Reading substitutions at a nanobody interface

The target is a bacterial biotin carboxyl carrier protein subunit of acetyl-CoA carboxylase: MSIEIESPMPGTVQEIFVTVGDRLDADEQIIVLEAMKMEHSIFTPAEGVVTDVLVEEDQKVEARQVLVLLESPE

The starting binder is a nanobody: QVQLVESGGGLVQPRGSLRLSCAASGFVSSILRISWYRQAPGKEREMVSTIVIRNDKTNYSDSVKGRFTISRDNAKNTVYLHMNSLKPEDTAVYYCNALARKGDPWGQGTQVTVSS

Modelled complex:
Amino acid sequence: MSIEIESPMPGTVQEIFVTVGDRLDADEQIIVLEAMKMEHSIFTPAEGVVTDVLVEEDQKVEARQVLVLLESPE
Amino acid sequence: QVQLVESGGGLVQPRGSLRLSCAASGFVSSILRISWYRQAPGKEREMVSTIVIRNDKTNYSDSVKGRFTISRDNAKNTVYLHMNSLKPEDTAVYYCNALARKGDPWGQGTQVTVSS
């Protein structure tokens, strides 16, 4: 099952900690956004394998913009 | 769990140098980024420098650029903050922080005092 991990708010991608092929558990930190001069961490909602990273560091993103695709076993 | 222990703080004269260490233990393979923060009396804790473990990408606050260098030693699971050209305004408690896959633990801090 493919899971879209979205940005919860407008911001700037500060750091990306994952690459295609990484196997992750639920609740792992994958991206730090900067929003309103504060860091906001993005976490996996479920376990899975990263199939796509759709953003890069320093990229501005909007709310609901897809950042990472995760292939979940369920 | 990841634990962090800072060391290397002390009293130093202006324009002096000091090296801080942040030793990591526990589930160190989960660490994504190590950061140094500092907090002077009556001020908010502020970022000083960061290093991303995967690619060694570093960042520095404007107040320390050109004077401080962050580095790491994988064999010792230790991150260093090399502080040069120290000024009285660098006086603070320095903390290391890890951003891990799960959690973001802090060390207890180490005092740096730059005499005037």

The target's site is acidic, with Glu15, Val32, Glu39, Ser41 and Phe43 on strands and Phe17, Asp25, Ala26, Asp27, Glu28, Gln29 and Glu57 in loops. All structures and effects here come from computation, not experiment. Numbering runs sequentially along each chain, without an antibody scheme. Each step substitutes binder residues in the parent sequence, the best design so far.

Compare leucine 32 to isoleucine (CDR1) plus arginine 54 to glutamine (CDR2) with the parent sequence: which binds more tightly? The parent is predicted to, by far. Its Leu32 rests on target Phe17, while Arg54 hydrogen-bonds to that residue's backbone and forms a salt bridge with target Asp22. The variant has no reliable pose, and either substitution could be responsible.

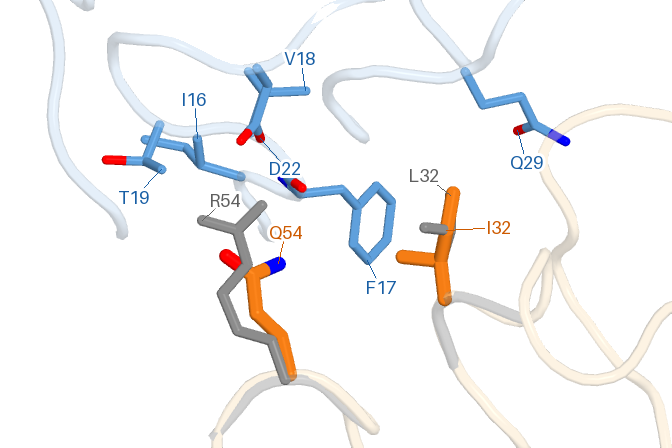
Leucine 32 to isoleucine and arginine 54 to glutamine, overlaid on the parent's pose near target Phe17 and Asp22, with old side chains gray, new ones orange and target residues blue. Here and below, any dashes link polar atoms that lie close in one sampled model; some don't hold up in repeat predictions, and the text doesn't count them.

With arginine 54 to tyrosine, does the binder become less sticky? Yes, it is predicted to, and its placement becomes uncertain. Tyrosine cannot form the salt bridge to target Asp22, so the missing positive charge is a plausible cause.

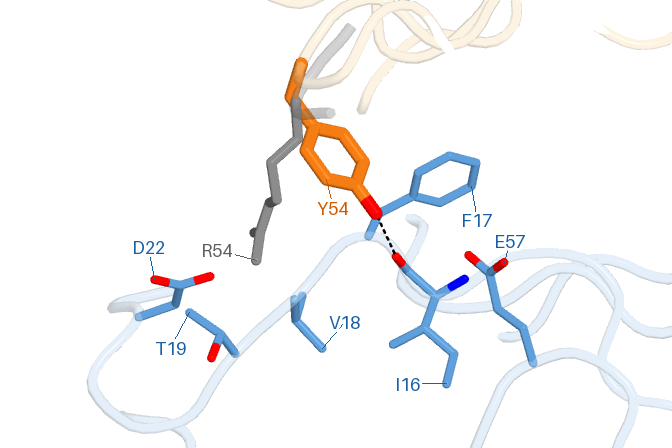
Arginine 54 to tyrosine near target Phe17 and Asp22.

Is aspartate 104 to asparagine, in CDR3, better, worse or the same for binding? Better, by prediction, and it is carried forward. Neither residue touches the target consistently, so contacts offer no explanation. Removing a negative charge may ease the approach to an acidic surface.

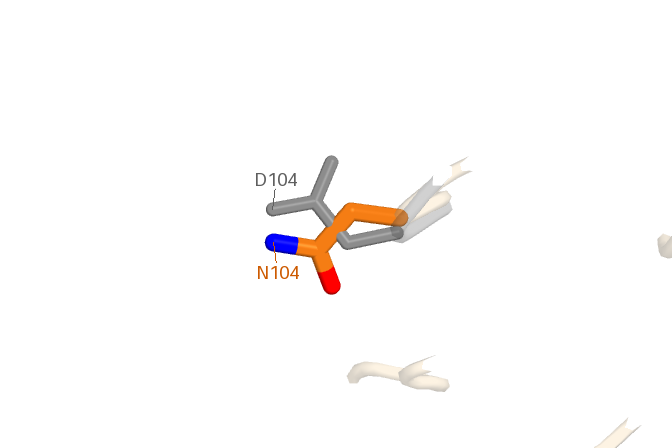
Aspartate 104 to asparagine, with no target residue close enough to draw.

Does leucine 32 to methionine with isoleucine 34 to methionine, both in CDR1, bind more tightly or more loosely? More loosely, in the model. Met32 lies against target Phe17 and Gln29 just as Leu32 does, and position 34 makes no lasting contact, leaving the decline unexplained.

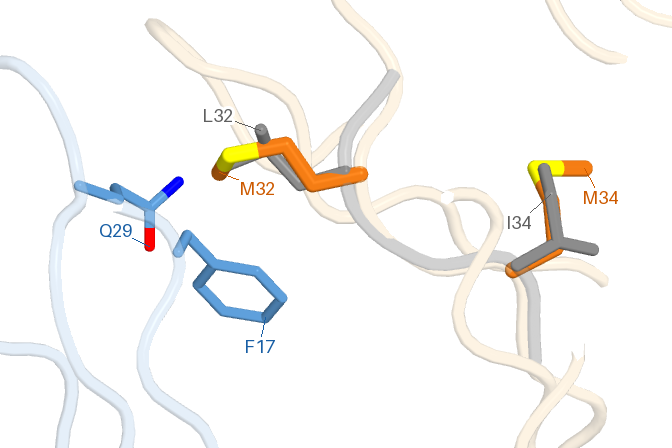
Leucine 32 and isoleucine 34 to methionine, with target Phe17 and Gln29.

Which binds more tightly, the parent sequence or arginine 101 to tyrosine with glycine 103 to lysine, in CDR3? The parent, by a wide predicted margin. Its Arg101 nestles against target Glu28 in a salt bridge, and the backbone at both positions hydrogen-bonds to target Gln29. The variant cannot be placed dependably. Lost charge pairing or crowding at 103 might explain this.

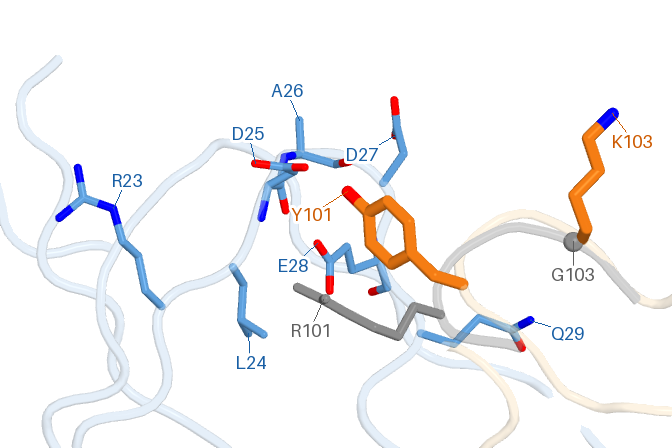
Arginine 101 to tyrosine and glycine 103 to lysine, overlaid on the parent's pose near target Glu28 and Gln29.

Do arginine 33 to lysine (CDR1) and valine 52 to threonine (CDR2) make the binder less sticky? Yes, much less in the prediction, with no settled pose. The parent's Arg33 bridges target Glu15 and Glu39 and leans on Phe17, while its Val52 touches target Glu15. Lysine keeps the charge but lacks arginine's flat, forked tip, and threonine adds polarity. Either could matter.

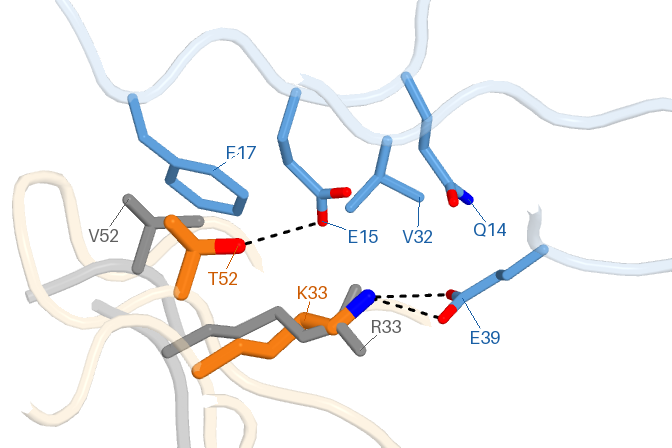
Arginine 33 to lysine and valine 52 to threonine near target Glu15, Phe17 and Glu39.

Is aspartate 56 to glycine (CDR2) with leucine 99 to asparagine (CDR3) better, worse or the same? The computed binding is better, and both are kept. Position 56 has no steady contact but sheds a negative charge. Asn99 retains leucine's packing against target Phe17 and Gln29, and its amide adds a hydrogen bond to Gln29.

The interface also rearranges. Binder Asn104 now hydrogen-bonds to target Gln29 and Ser41, and binder Lys57 takes over from Arg33 in pairing with target Glu15. Binder Val52 slips from that glutamate, and Arg101 loses its salt bridge to target Glu28. Neither substitution can be credited alone.

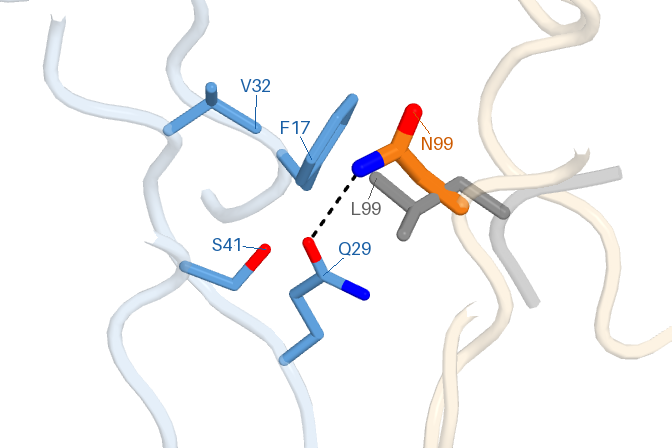
Leucine 99 to asparagine near target Phe17, Gln29 and Ser41.

Does valine 52 to isoleucine with asparagine 104 to aspartate tighten or loosen binding? The prediction is far looser, without a credible pose. The parent's Val52 only grazes target Glu15, whereas its Asn104 bonds to target Gln29 and Ser41. Aspartate restores the charge and cannot donate hydrogen bonds as the amide does, though the bulkier isoleucine may contribute.

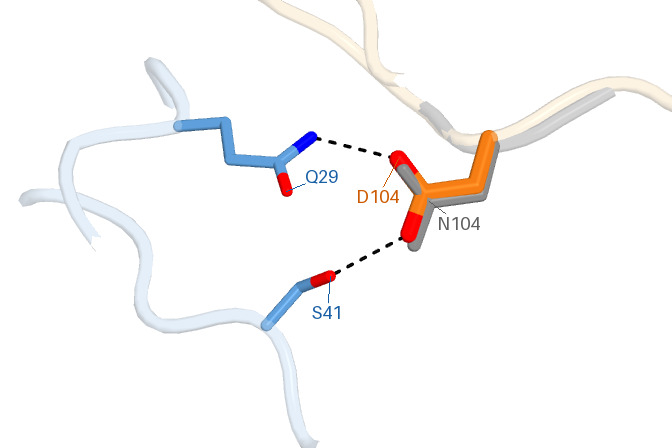
Asparagine 104 to aspartate beside target Gln29 and Ser41.

Compare leucine 32 to methionine plus glycine 103 to serine with the parent sequence: which binds more tightly? The variant is predicted to, and becomes the parent. Met32 covers target Gln29 as well as Phe17, while Ser103, like glycine, just brushes target Gln29 and Phe43. Binder Tyr37 gains a hydrogen bond to target Glu39, and Val52 settles back on target Glu15. Binder Arg33 stops packing against that glutamate, and Lys102 loses its bond to the target's Ala26 backbone. Met32 appeared in a weaker variant earlier, so its value may depend on accompanying substitutions.

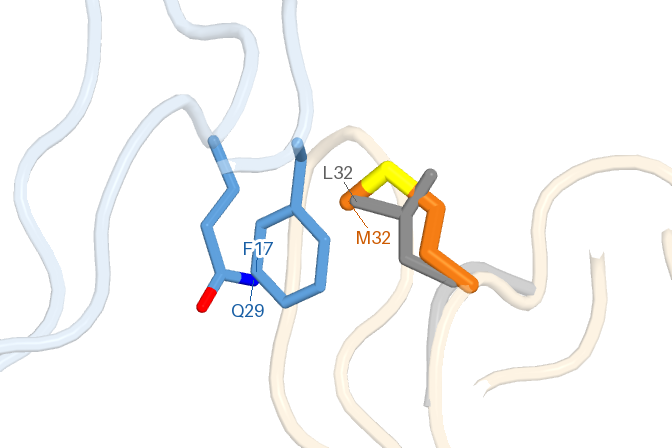
Leucine 32 to methionine beside target Phe17 and Gln29.

With arginine 33 to phenylalanine and lysine 57 to glutamate (CDR2), is the binder less sticky? Yes, the model makes it far less so and finds no trustworthy pose. Arg33's salt bridge to target Glu39 and Lys57's to target Glu15 and Glu57 become impossible, and the new glutamate probably repels those acids.

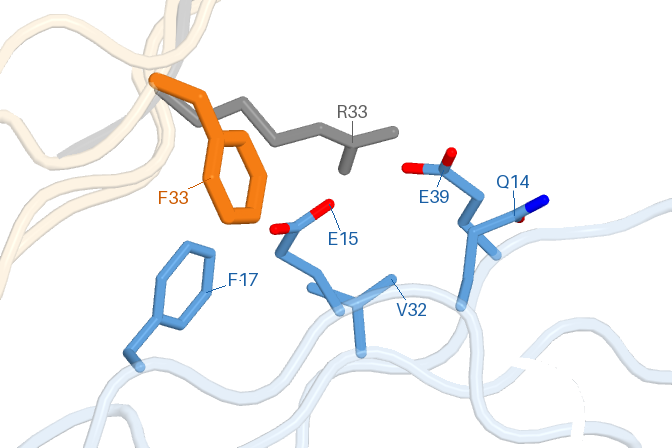
Arginine 33 to phenylalanine, overlaid on the parent's pose near target Glu15, Phe17 and Glu39.

Is methionine 32 to lysine better, worse or the same? Much worse, by prediction. Lys32 gives up methionine's contact with target Phe17 and Gln29, and the pose shifts, separating binder Tyr37 from target Glu39 and binder Lys102 from target Glu28. Even on an acidic target, this spot appears to need a nonpolar side chain.

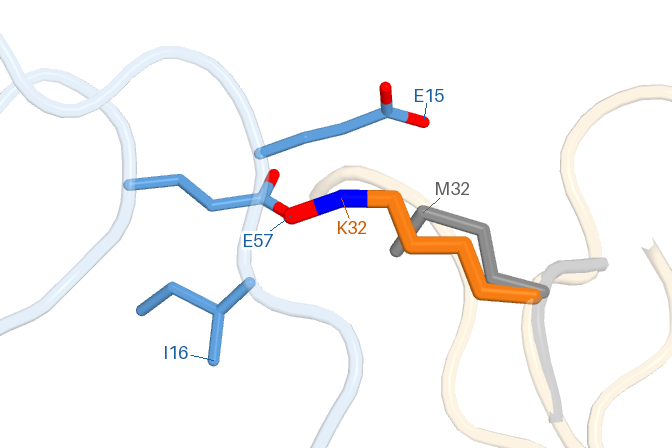
Methionine 32 to lysine, with the parent overlaid on the variant's pose, near target Glu15, Ile16 and Glu57.

Does isoleucine 34 to methionine with asparagine 55 to aspartate (CDR2) bind more tightly or more loosely? Neither; predicted binding is similar, so the parent stays. Both positions lack steady target contacts before and after, although binder Arg33 regains its salt bridge to target Glu15.

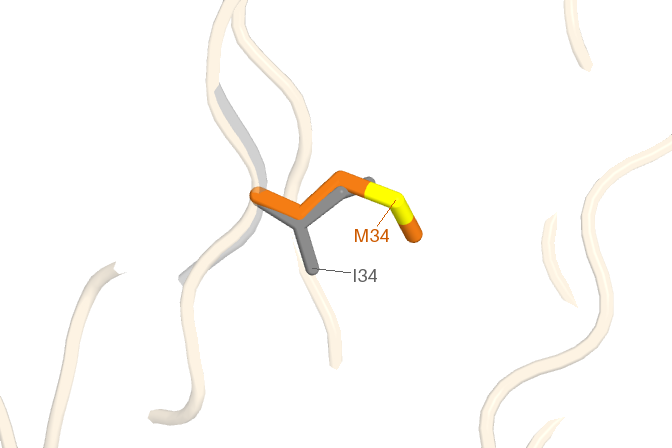
Isoleucine 34 to methionine, with no target residue close enough to draw.

Which binds more tightly, the parent sequence or isoleucine 34 to methionine with arginine 54 to lysine? They look equivalent in the model, and the parent stays. Position 34 remains out of contact. Arg54 by now only skims target Phe17, so little seems lost when Lys54 makes no contact.

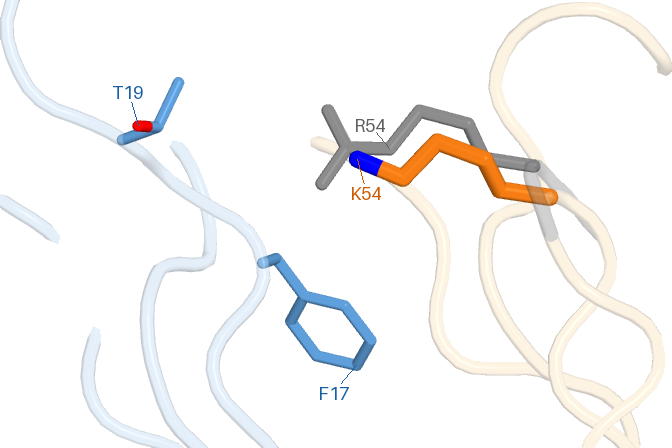
Arginine 54 to lysine near target Phe17 and Thr19.

Do methionine 32 to phenylalanine and arginine 54 to lysine make the binder less sticky? Yes, the predicted loss is large. Phe32 still meets target Phe17 but no longer Gln29, and Lys54 again has no steady partner. A rigid ring may fit less well than a flexible chain.

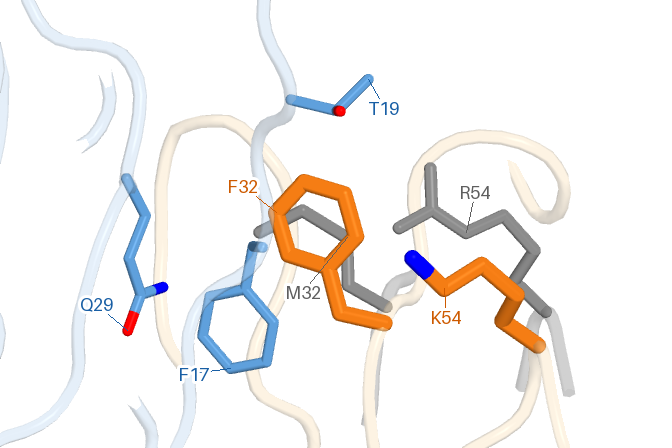
Methionine 32 to phenylalanine and arginine 54 to lysine, with target Phe17, Thr19 and Gln29.

Is arginine 54 to lysine alone better, worse or the same? About the same, as computed, and it is not kept. The faint contact with target Phe17 goes, while binder Arg33 pairs with target Glu15 again. This points to Phe32 as the cause of the preceding loss.

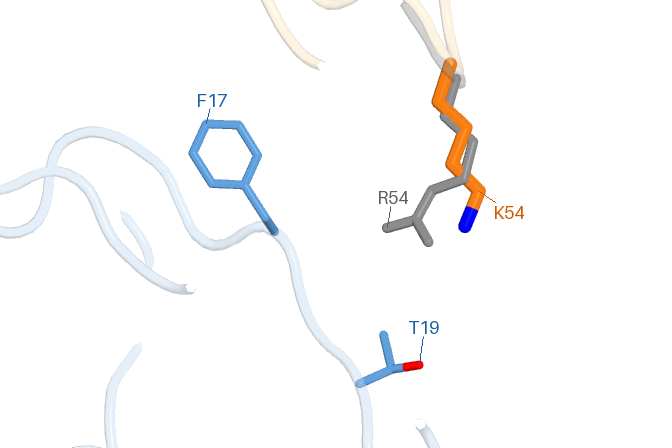
Arginine 54 to lysine beside target Phe17 and Thr19.

Does lysine 57 to histidine with asparagine 104 to isoleucine bind more tightly or more loosely? Far more loosely, by prediction, with no dependable pose. Histidine, mostly uncharged, is a poor partner for target Glu15 and Glu57, and isoleucine's side chain cannot hydrogen-bond to target Gln29 or Ser41. Their separate effects are unknown.

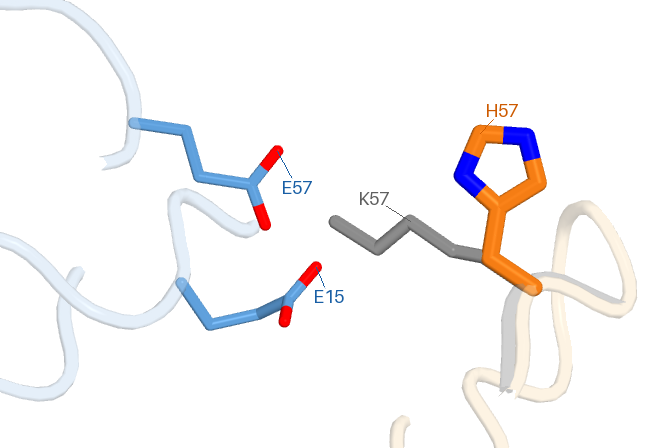
Lysine 57 to histidine, overlaid on the parent's pose near target Glu15 and Glu57.

The best design carries Met32, Gly56, Asn99, Ser103 and Asn104, and is predicted to bind far better than the start, with a confidently modelled interface: QVQLVESGGGLVQPRGSLRLSCAASGFVSSIMRISWYRQAPGKEREMVSTIVIRNGKTNYSDSVKGRFTISRDNAKNTVYLHMNSLKPEDTAVYYCNANARKSNPWGQGTQVTVSS

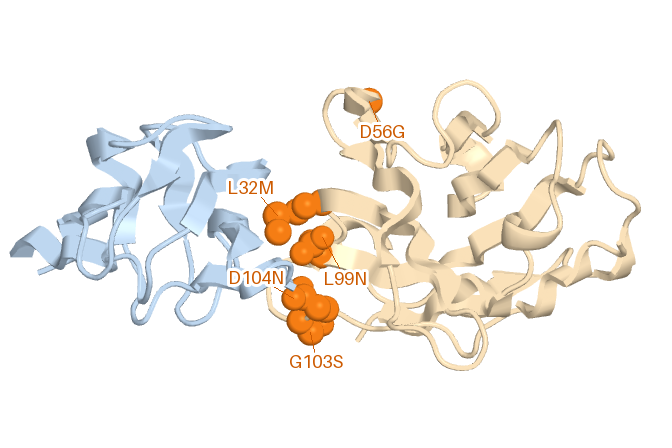
The final complex, with the target pale blue, the binder pale orange and the substituted side chains as orange spheres.

The predictions favor positive binder residues facing the target's acids: Arg33 at Glu39, Lys57 at Glu15 and Glu57, and Arg101 and Lys102 against Glu28, with Lys102 also reaching Asp25. Target Phe17 suits a flexible nonpolar neighbor at binder position 32, methionine or leucine. Target Gln29 anchors CDR3 through the backbone of binder Ala100 and Arg101 and the amides of Asn99 and Asn104, the latter also bonding to target Ser41. Binder Tyr37, in the framework, and Val52 complete the interface.

The predictions disfavor lysine or phenylalanine at binder position 32, tyrosine at 54 and aspartate at 104. Replacing Arg33, Val52, Lys57 or Arg101 also looks risky, though those substitutions come only in pairs.